A binder at this site has to cover an exposed stretch of β-sheet where hydrophobic side chains lie among acidic, basic and small polar ones. The problem is to bury the nonpolar surface without leaving the neighboring charges short of partners or water. The target is an acyl-CoA thioesterase from Opitutae, possibly a single domain of it, and the binder is a nanobody. All structures and outcomes here are computed predictions, untested by experiment.

Target sequence: MISSATSIEVRYAETDMMGIVHHASYLPWLEIARGNLLKERGISYAKLEESGILLPVVEIKMNYRRPATYDDVVTINSLIKERPFAKIRVDYELLKEDQSIASGYSIHAFMNRLGQPIKAPKFLTDKLAKEFE

Starting nanobody: QVQLVQSGGGLVQAGGSLRLSCAASVRISDIFYIGWYRQAPGKQRELVADIVAGGNTDYADSGKGRFTISRDNAKNTVYLQMNRLKPEDTAVYYCHALLLRRGKQEAWGQGTQVTVSS

This is the structural model for those sequences.
């Protein structure tokens, strides 16, 4: 299994008029965490895109349990628990001061520049293969 | 180091039920991932069911509709309830856990035999 942790400092612009992080602001944080998860395994989104491979999100589910506010530090734990084939699933747990504040998952499909579904490219599956042995 | 201690296996007739238990040395709420796996003689280890932080569950097709993964935070225990057991469910069952808090920790339970007789 492939895992990573990413820490984010909540910015004032990410909060609403009540001083609480808007639920939509969590999605950019997941993107950063997912980017770091792949980059730590030698896979960058920029390199995938140069190769004509897109990874659009096709599903996302989030459960919000506790709010985050300006100046909080949020740690995002990310996990790919199963070998990618046509899709990548990433599971997330968001923590503030060692307490879970949100959790969820996202599913991403491999696509070419024409928007057609493709299988995970061999170079990606080869780079990740030993992580699922 | 996180430790997992399994119990609840044994011999049962086809159509019967068993509940497997996996007790953790840490709070279950601190564990990001727990999966139940099984391995039959001469076969590869396969996922049966898993649960992630936040309570999302997934099931392999072989046990879907018959097996239920659950957790009891007060007992620091994860369960696999197995109903309508078939001879092909005969295997050694393992629980597997991943923690990411305070560094990455992974553990496997010792395994428990489940034998389903016809």
């Amino acid at each position: 299994m492939i895992s990573s942790a990413t820490s984010i400092e909540v910015r004032y612009a990410e909060t609403d008029m009540m001083g609480i992080v808007h639920h939509a602001s969590y999605l950019p944080w997941l993107e950063i965490a997912r980017g770091n998860l792949l980059k730590e395994r030698g896979i960058s989104y920029a390199k995938l895109e140069e190769s004509g491979i897109l990874l659009p999100v096709v599903e996302i589910k989030m459960n919000y349990r506790r709010p985050a506010t300006y100046d909080d530090v949020v740690t995002i734990n990310s996990l790919i628990k199963e070998r990618p084939f046509a899709k990548i699933r990433v599971d997330y747990e968001l923590l503030k001061e060692d307490q879970s504040i949100a959790s969820g998952y996202s599913i991403h499909a491999f696509m070419n520049r024409l928007g057609q579904p493709i299988k995970a490219p061999k170079f990606l599956t080869d780079k990740l293969a030993k992580e699922f042995e | 180091q996180v430790q997992l201690v399994q119990s609840g296996g044994g011999l049962v007739q086809a159509g019967g039920s068993l509940r497997l238990s996996c007790a953790a040395s840490v709070r279950i709420s601190d564990i990001f991932y727990i999966g139940w796996y099984r391995q039959a003689p001469g076969k590869q280890r396969e996922l049966v069911a898993d649960i992630v932080a936040g309570g999302n569950t997934d099931y392999a097709d072989s046990g879907k509709g018959r097996f239920t993964i659950s957790r009891d935070n007060a007992k620091n225990t994860v369960y696999l309830q197995m109903n309508r057991l078939k001879p092909e469910d005969t295997a050694v069952y393992y629980c597997h856990a991943l923690l990411l808090r305070r560094g990455k920790q992974e553990a496997w339970g010792q395994g428990t035999q489940v034998t389903v007789s016809s």

Numbering runs sequentially along each chain and follows no antibody scheme. Residues belong to the binder unless marked as the target's. Each round modifies the parent, meaning the best design so far, and is compared with it.

Round 1 makes the substitutions V52A/L100I. V52 in CDR2 rests against target D91, and L100 in CDR3 against target S3 and N77. Edited this way, the binder is predicted to bind far less strongly. It cannot be placed reliably, so no contacts explain the loss, and the parent stays.

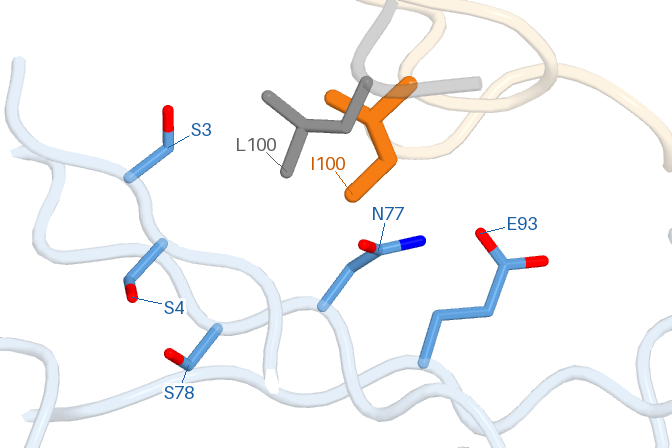
L100I near target S3, N77 and S78, with the old side chain gray, the new one orange and target residues blue. In every panel, a dashed line is a polar contact in that particular model; a bond that most other predictions lack is treated as absent in the text.

Round 2 tries D58E/L100H. D58 in CDR2 forms salt bridges with target K81 and R89, while L100 meets target S3 and N77. Following these substitutions, the modeled complex shows severely impaired binding, and its geometry is uncertain. Glutamate keeps the charge, so its extra length, the polar histidine or both may be responsible.

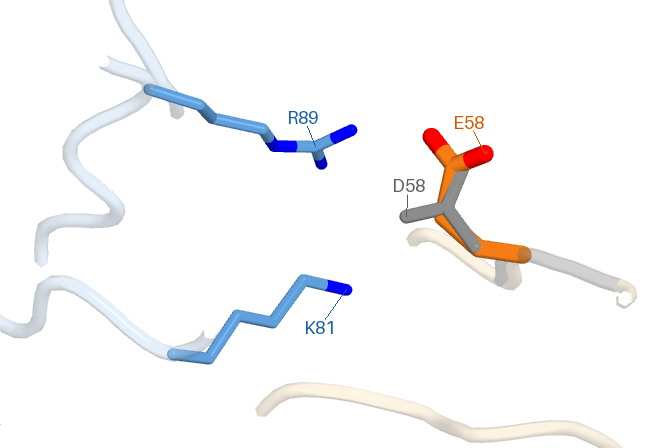
D58E laid onto the parent's pose, beside target K81 and R89.

Round 3 tests V52L/L100I, at the contacts with target D91 and with target S3 and N77. This variant's predicted binding is far weaker than the parent's, and no dependable pose emerges. L100I is shared with round 1, which suggests that β-branching fits poorly there, although it has not been isolated.

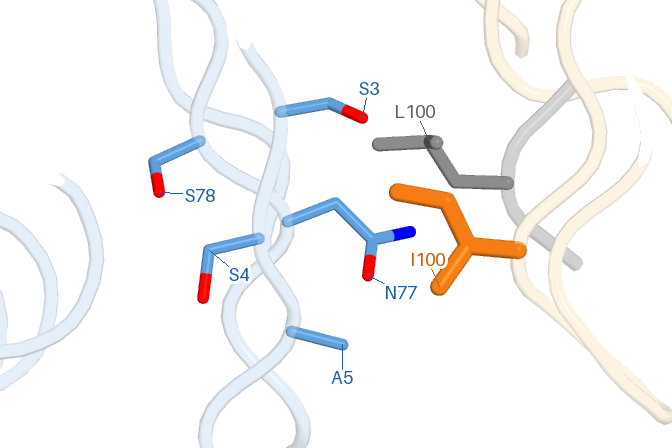
L100I among target S3, S4, A5 and N77.

Round 4 introduces N56Y/D58Y in CDR2. N56 only grazes target K61, R89 and Y105, whereas D58 pairs with target K81 and R89. In simulations, the variant binds far less favorably than the parent and has no well-defined placement. Lost charge and the bulk of two rings are both plausible causes.

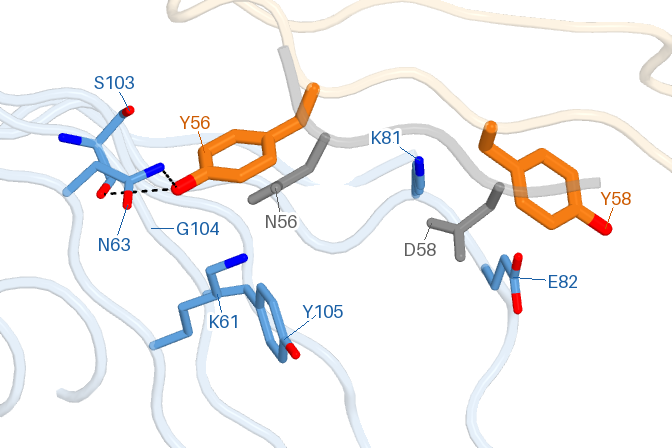
N56Y/D58Y with target K61, K81, E82 and Y105.

Round 5 makes L98F/L100T in CDR3. L98 brushes target M1, S3 and L79, and L100 lies against target S3 and N77. Per the model, the pair probably impairs recognition severely. The bound arrangement is unresolved, but threonine is β-branched like isoleucine and may share its difficulty. The larger F98 could also contribute.

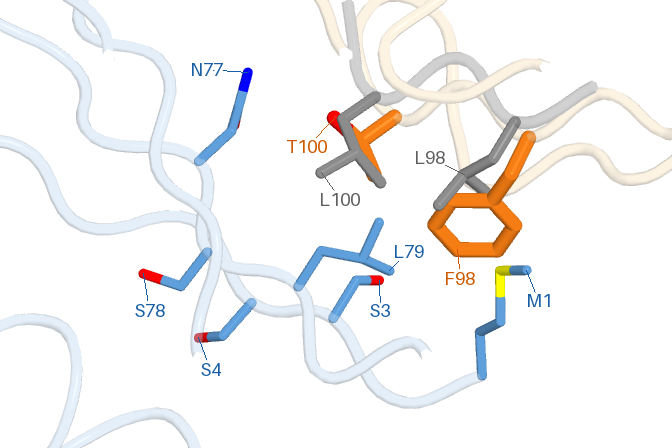
L98F/L100T near target M1, S3, N77 and L79.

Round 6 tries D58W/E106Y. D58 bridges to target K81 and R89, while E106 in CDR3 has no lasting target contact. When the pair is modeled, the complex is greatly destabilized and yields no trustworthy structure. Replacing an interface carboxylate with a large indole seems the likelier cause, without clearing E106Y.

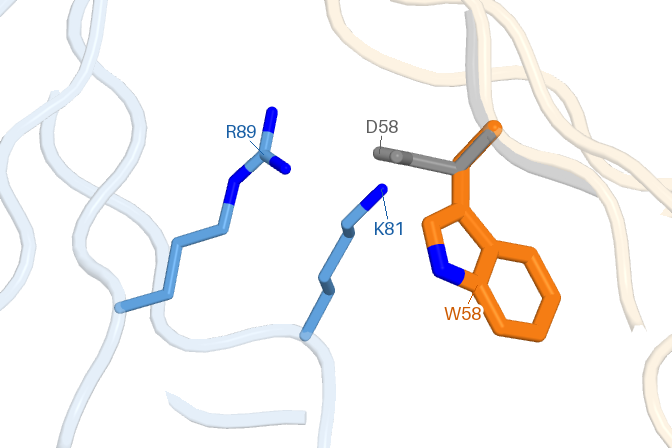
D58W laid onto the parent's pose, next to target K81 and R89.

Round 7 replaces two glycines with G54L/G103D. G54 in CDR2 lightly touches target R65 and S103, and G103 in CDR3 has no steady partner. With these substitutions, the binder is expected to bind far less strongly. Its position is too uncertain to show why, though either change adds bulk and restricts a loop's backbone.

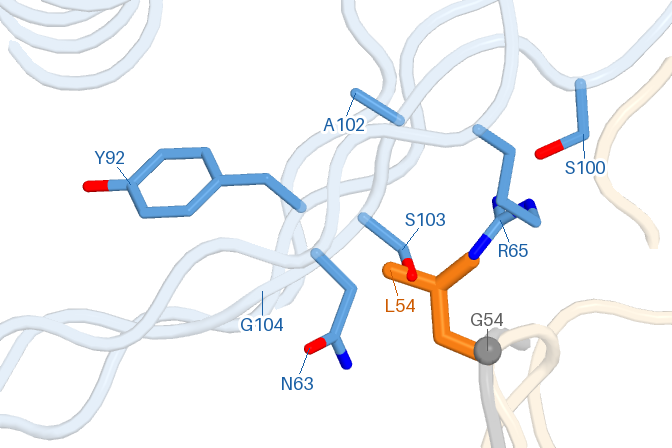
G54L laid onto the parent's pose, near target R65, S103 and G104.

Round 8 makes A53S alone, still on the starting design. A53 in CDR2 sits against target E93. Following the substitution, the complex shows improved predicted binding. S53 hydrogen bonds to target E93, while R101 loses its salt bridge to target D98. The hydroxyl probably helps by giving the carboxylate a donor for very little added volume. This variant becomes the parent.

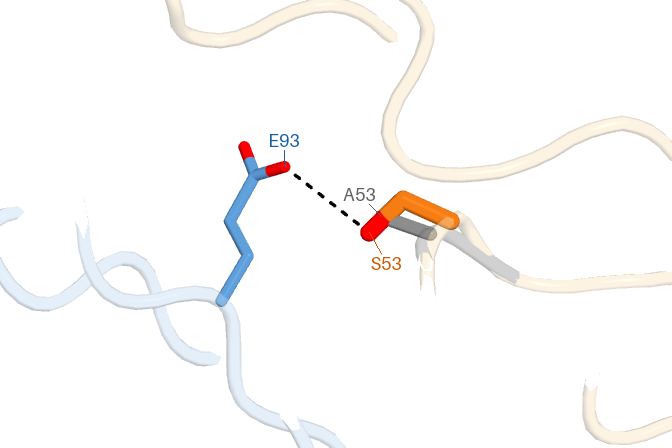
A53S beside target E93.

Round 9 tests V52T, where valine rests on target D91. The variant's computed binding is on par with the parent's. T52 keeps that contact, H96 gains one with target M1, and D58 comes close to the like charge of target E82. Threonine has nearly the shape of valine, and its hydroxyl apparently adds little. The parent keeps V52.

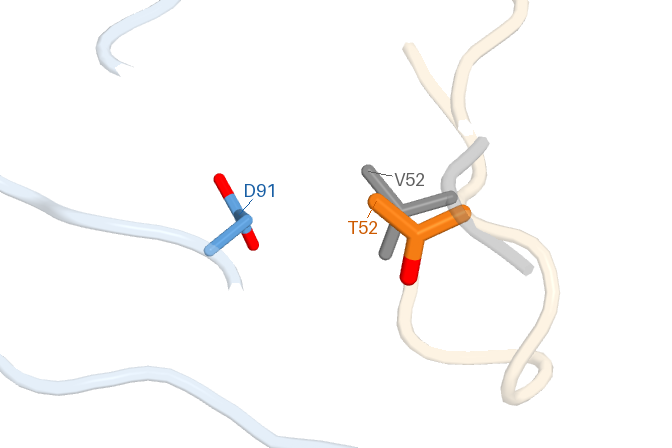
V52T beside target D91.

Round 10 tries N56M/D58V. In this parent N56 lies against target Y105, and D58 still pairs with target K81 and R89. The simulated variant binds far less favorably than the parent, with no reliable pose. Valine cannot form those salt bridges, but its effect cannot be separated from that of M56.

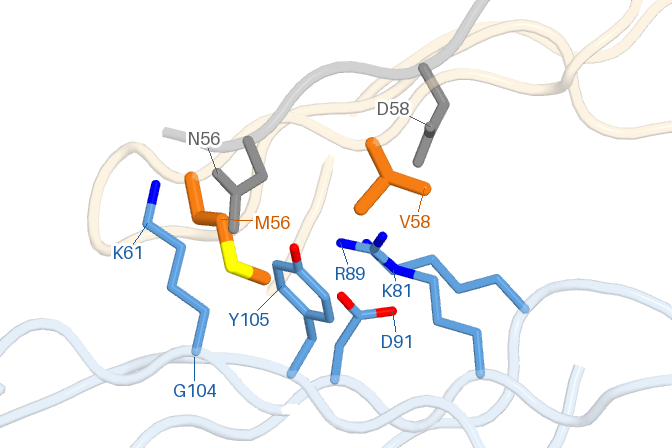
N56M/D58V with target K81, R89 and Y105.

Round 11 makes H96Y/R101I in CDR3. H96 grazes target M1, while R101 leans on target L95 and hydrogen bonds to the backbone of target D98. According to the model, the pair probably impairs recognition. Y96 settles against target M1 as L98 loses its contact there, and I101 touches target D98 without the hydrogen bond. The tyrosine may simply trade one contact for another, while isoleucine removes a donor and a positive charge beside an acidic loop.

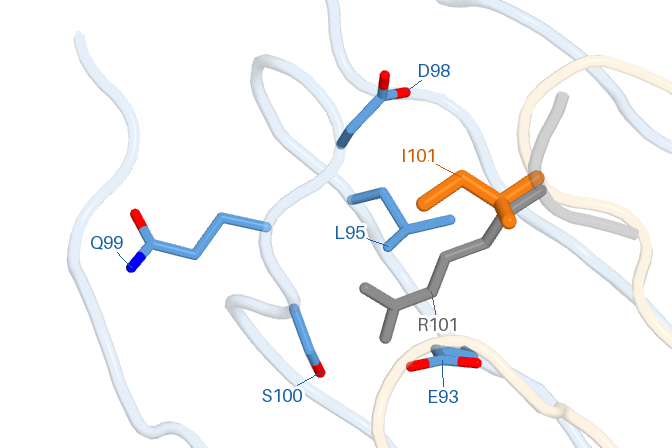
R101I near target E93, L95 and D98.

Round 12 tests Y33I alone. Y33 in CDR1 covers target M1, L79 and K81. When the substitution is modeled, the complex is greatly destabilized. No credible pose remains, but here the loss belongs to a single change. A short, branched side chain probably cannot span the surface that the ring reaches.

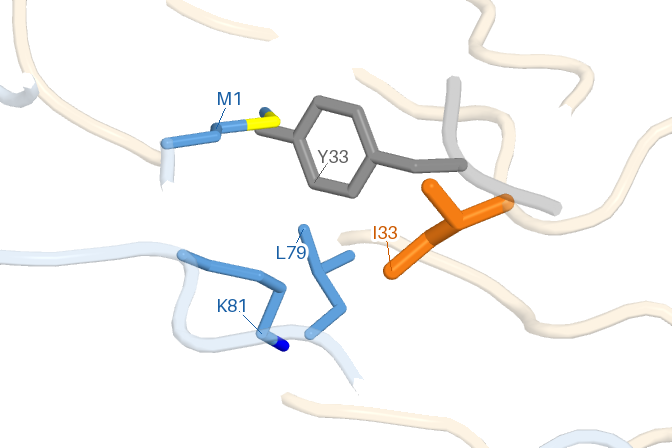
Y33I with target M1, L79 and K81.

Round 13 tries I28V/V52L. I28 in CDR1 makes no lasting target contact, and V52 meets target D91. So edited, the binder is predicted to bind more strongly. V28 likewise has no steady partner and L52 still meets target D91, so the contacts do not explain the gain. Leucine may fill the space better, or V28 may act through loop shape. The result also makes L100I the likelier culprit in round 3, although the parent differed. Both substitutions are carried forward.

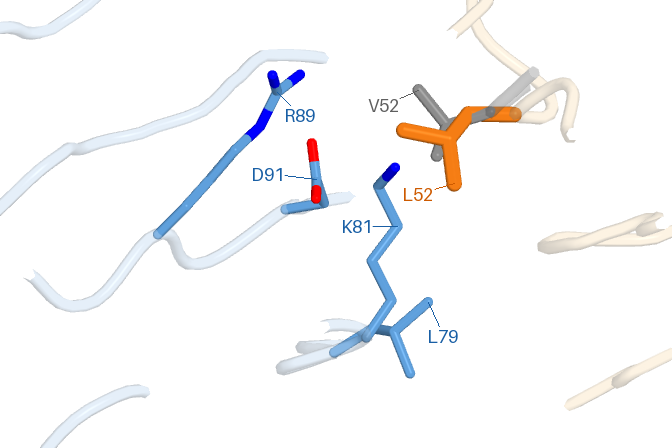
V52L among target L79, K81, R89 and D91.

Round 14 makes D50N/D58G in CDR2. Both aspartates form salt bridges with target K81, and D58 also pairs with target R89 while lying near target E82. Predicted binding for this variant is weaker than the parent's. N50 still touches target K81 but has no charge to offer, and G58 loses steady contact. Leaving the lysine without either partner probably outweighs any relief of repulsion from target E82.

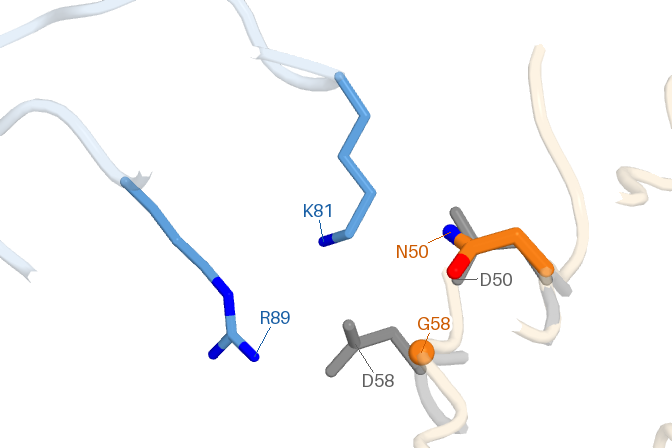
D50N/D58G beside target K81 and R89.

Round 15 tests F32Y/L100M. F32 in CDR1 nestles among target N77, S78, L79, Y92 and E93, and L100 contacts target S3 and N77. In simulations, the variant binds far less favorably than the parent and cannot be positioned with confidence. There may be no room for a hydroxyl at the ring's tip, though this round alone cannot separate the substitutions.

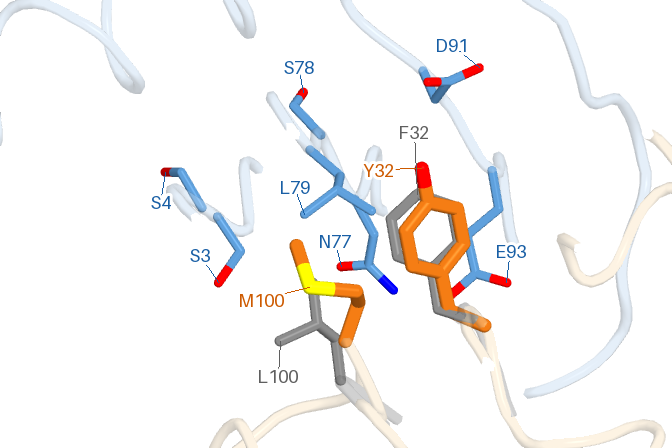
F32Y/L100M laid onto the parent's pose, near target S3, N77, L79 and E93.

Round 16 tries F32V/K104L. F32 occupies the patch around target L79 and Y92, while K104 in CDR3 sits near the like charge of target R41. The model indicates that recognition is probably much impaired, and it offers no dependable structure. Removing a repulsion should do little harm, so loss of the aromatic ring is the more plausible cause.

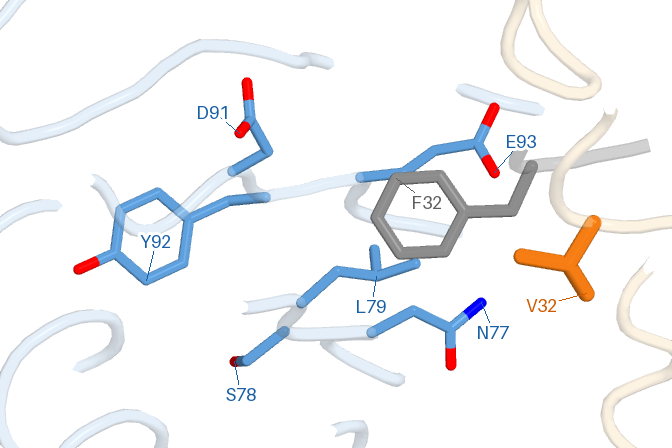
F32V among target N77, L79, Y92 and E93.

Round 17 makes G54Y/L100M. G54 skims target R65 and S103, and L100 rests on target S3 and N77. When the pair is modeled, the complex is stabilized. Y54 hydrogen bonds to target R89 and D91 and lies over target S103 and G104, while M100 extends its contacts to target S4 and A5. Elsewhere, L52 gains contact with target K81, R102 leans on target D98, K104 hydrogen bonds to target S3, and D58 loses its salt bridge to target R89.

Tyrosine offers a flat ring and a polar tip that leucine lacked in round 7, and unbranched methionine may follow the strand more closely. Either or both could account for the gain, and both enter the parent. That M100 is accepted here points toward F32Y as the problem in round 15.

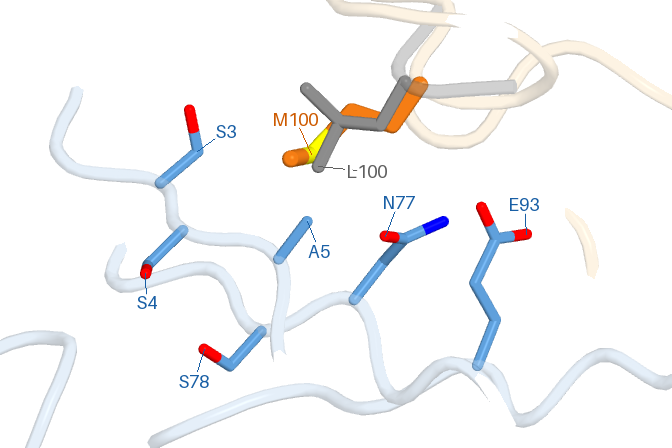
L100M alongside target S3, S4, A5 and N77.

Round 18 tests S53G/E106D. S53 hydrogen bonds to target E93, and E106 now just reaches target M1. With these changes, the binder is expected to bind far less strongly. Neither new residue keeps a steady contact, although Y54 gains one with target Y105 and M100 adds a backbone hydrogen bond to target N77. Losing the serine's hydrogen bond is a likely cause, consistent with round 8, but E106D may contribute. The parent stays.

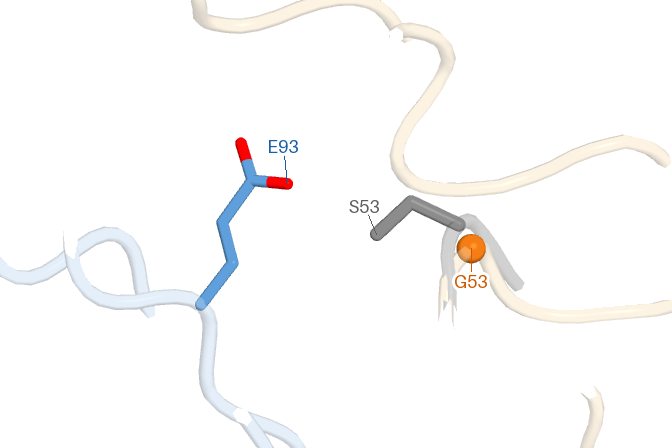
S53G beside target E93.

The best design overall comes from round 17 and carries I28V/V52L/A53S/G54Y/L100M. It is predicted to bind far better than the starting nanobody, and its interface is modeled with confidence.

Final sequence: QVQLVQSGGGLVQAGGSLRLSCAASVRVSDIFYIGWYRQAPGKQRELVADILSYGNTDYADSGKGRFTISRDNAKNTVYLQMNRLKPEDTAVYYCHALLMRRGKQEAWGQGTQVTVSS

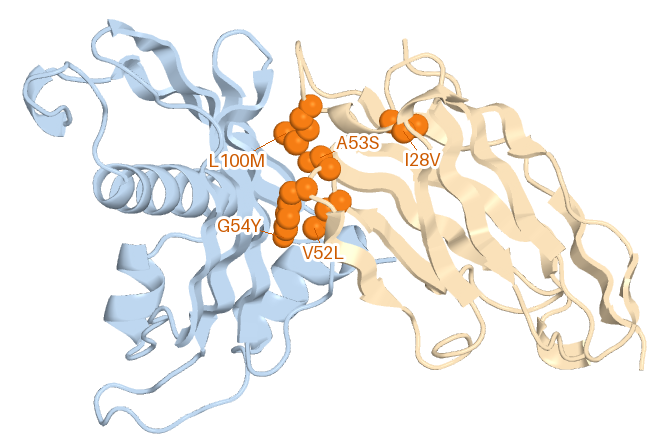
The whole final complex, with the target pale blue, the binder pale orange and side chains that differ from the start as orange spheres.

The predictions favor a binder that lays aromatic rings on the sheet around target L79 and supplies polar partners for the surrounding charges. In CDR1, that means F32 and Y33. In CDR2, they favor a small hydrogen-bond donor at 53 for target E93, and aspartates at 50 and 58 for target K81. The preferred design also has leucine at 52, tyrosine at 54 reaching target R89 and D91, and a flexible methionine at 100 along target S3 to A5, although each arrived with a second substitution. R101 and R102 face the loop at target D98 with hydrogen-bond donors and positive charge.

The clearest change to avoid is trading the ring at 33 for isoleucine. On the less direct evidence of paired substitutions, the predictions also disfavor shrinking or hydroxylating F32, removing the side chain at 53, replacing D58 even with glutamate, neutralizing D50 or R101, and putting a β-branched residue or histidine at 100.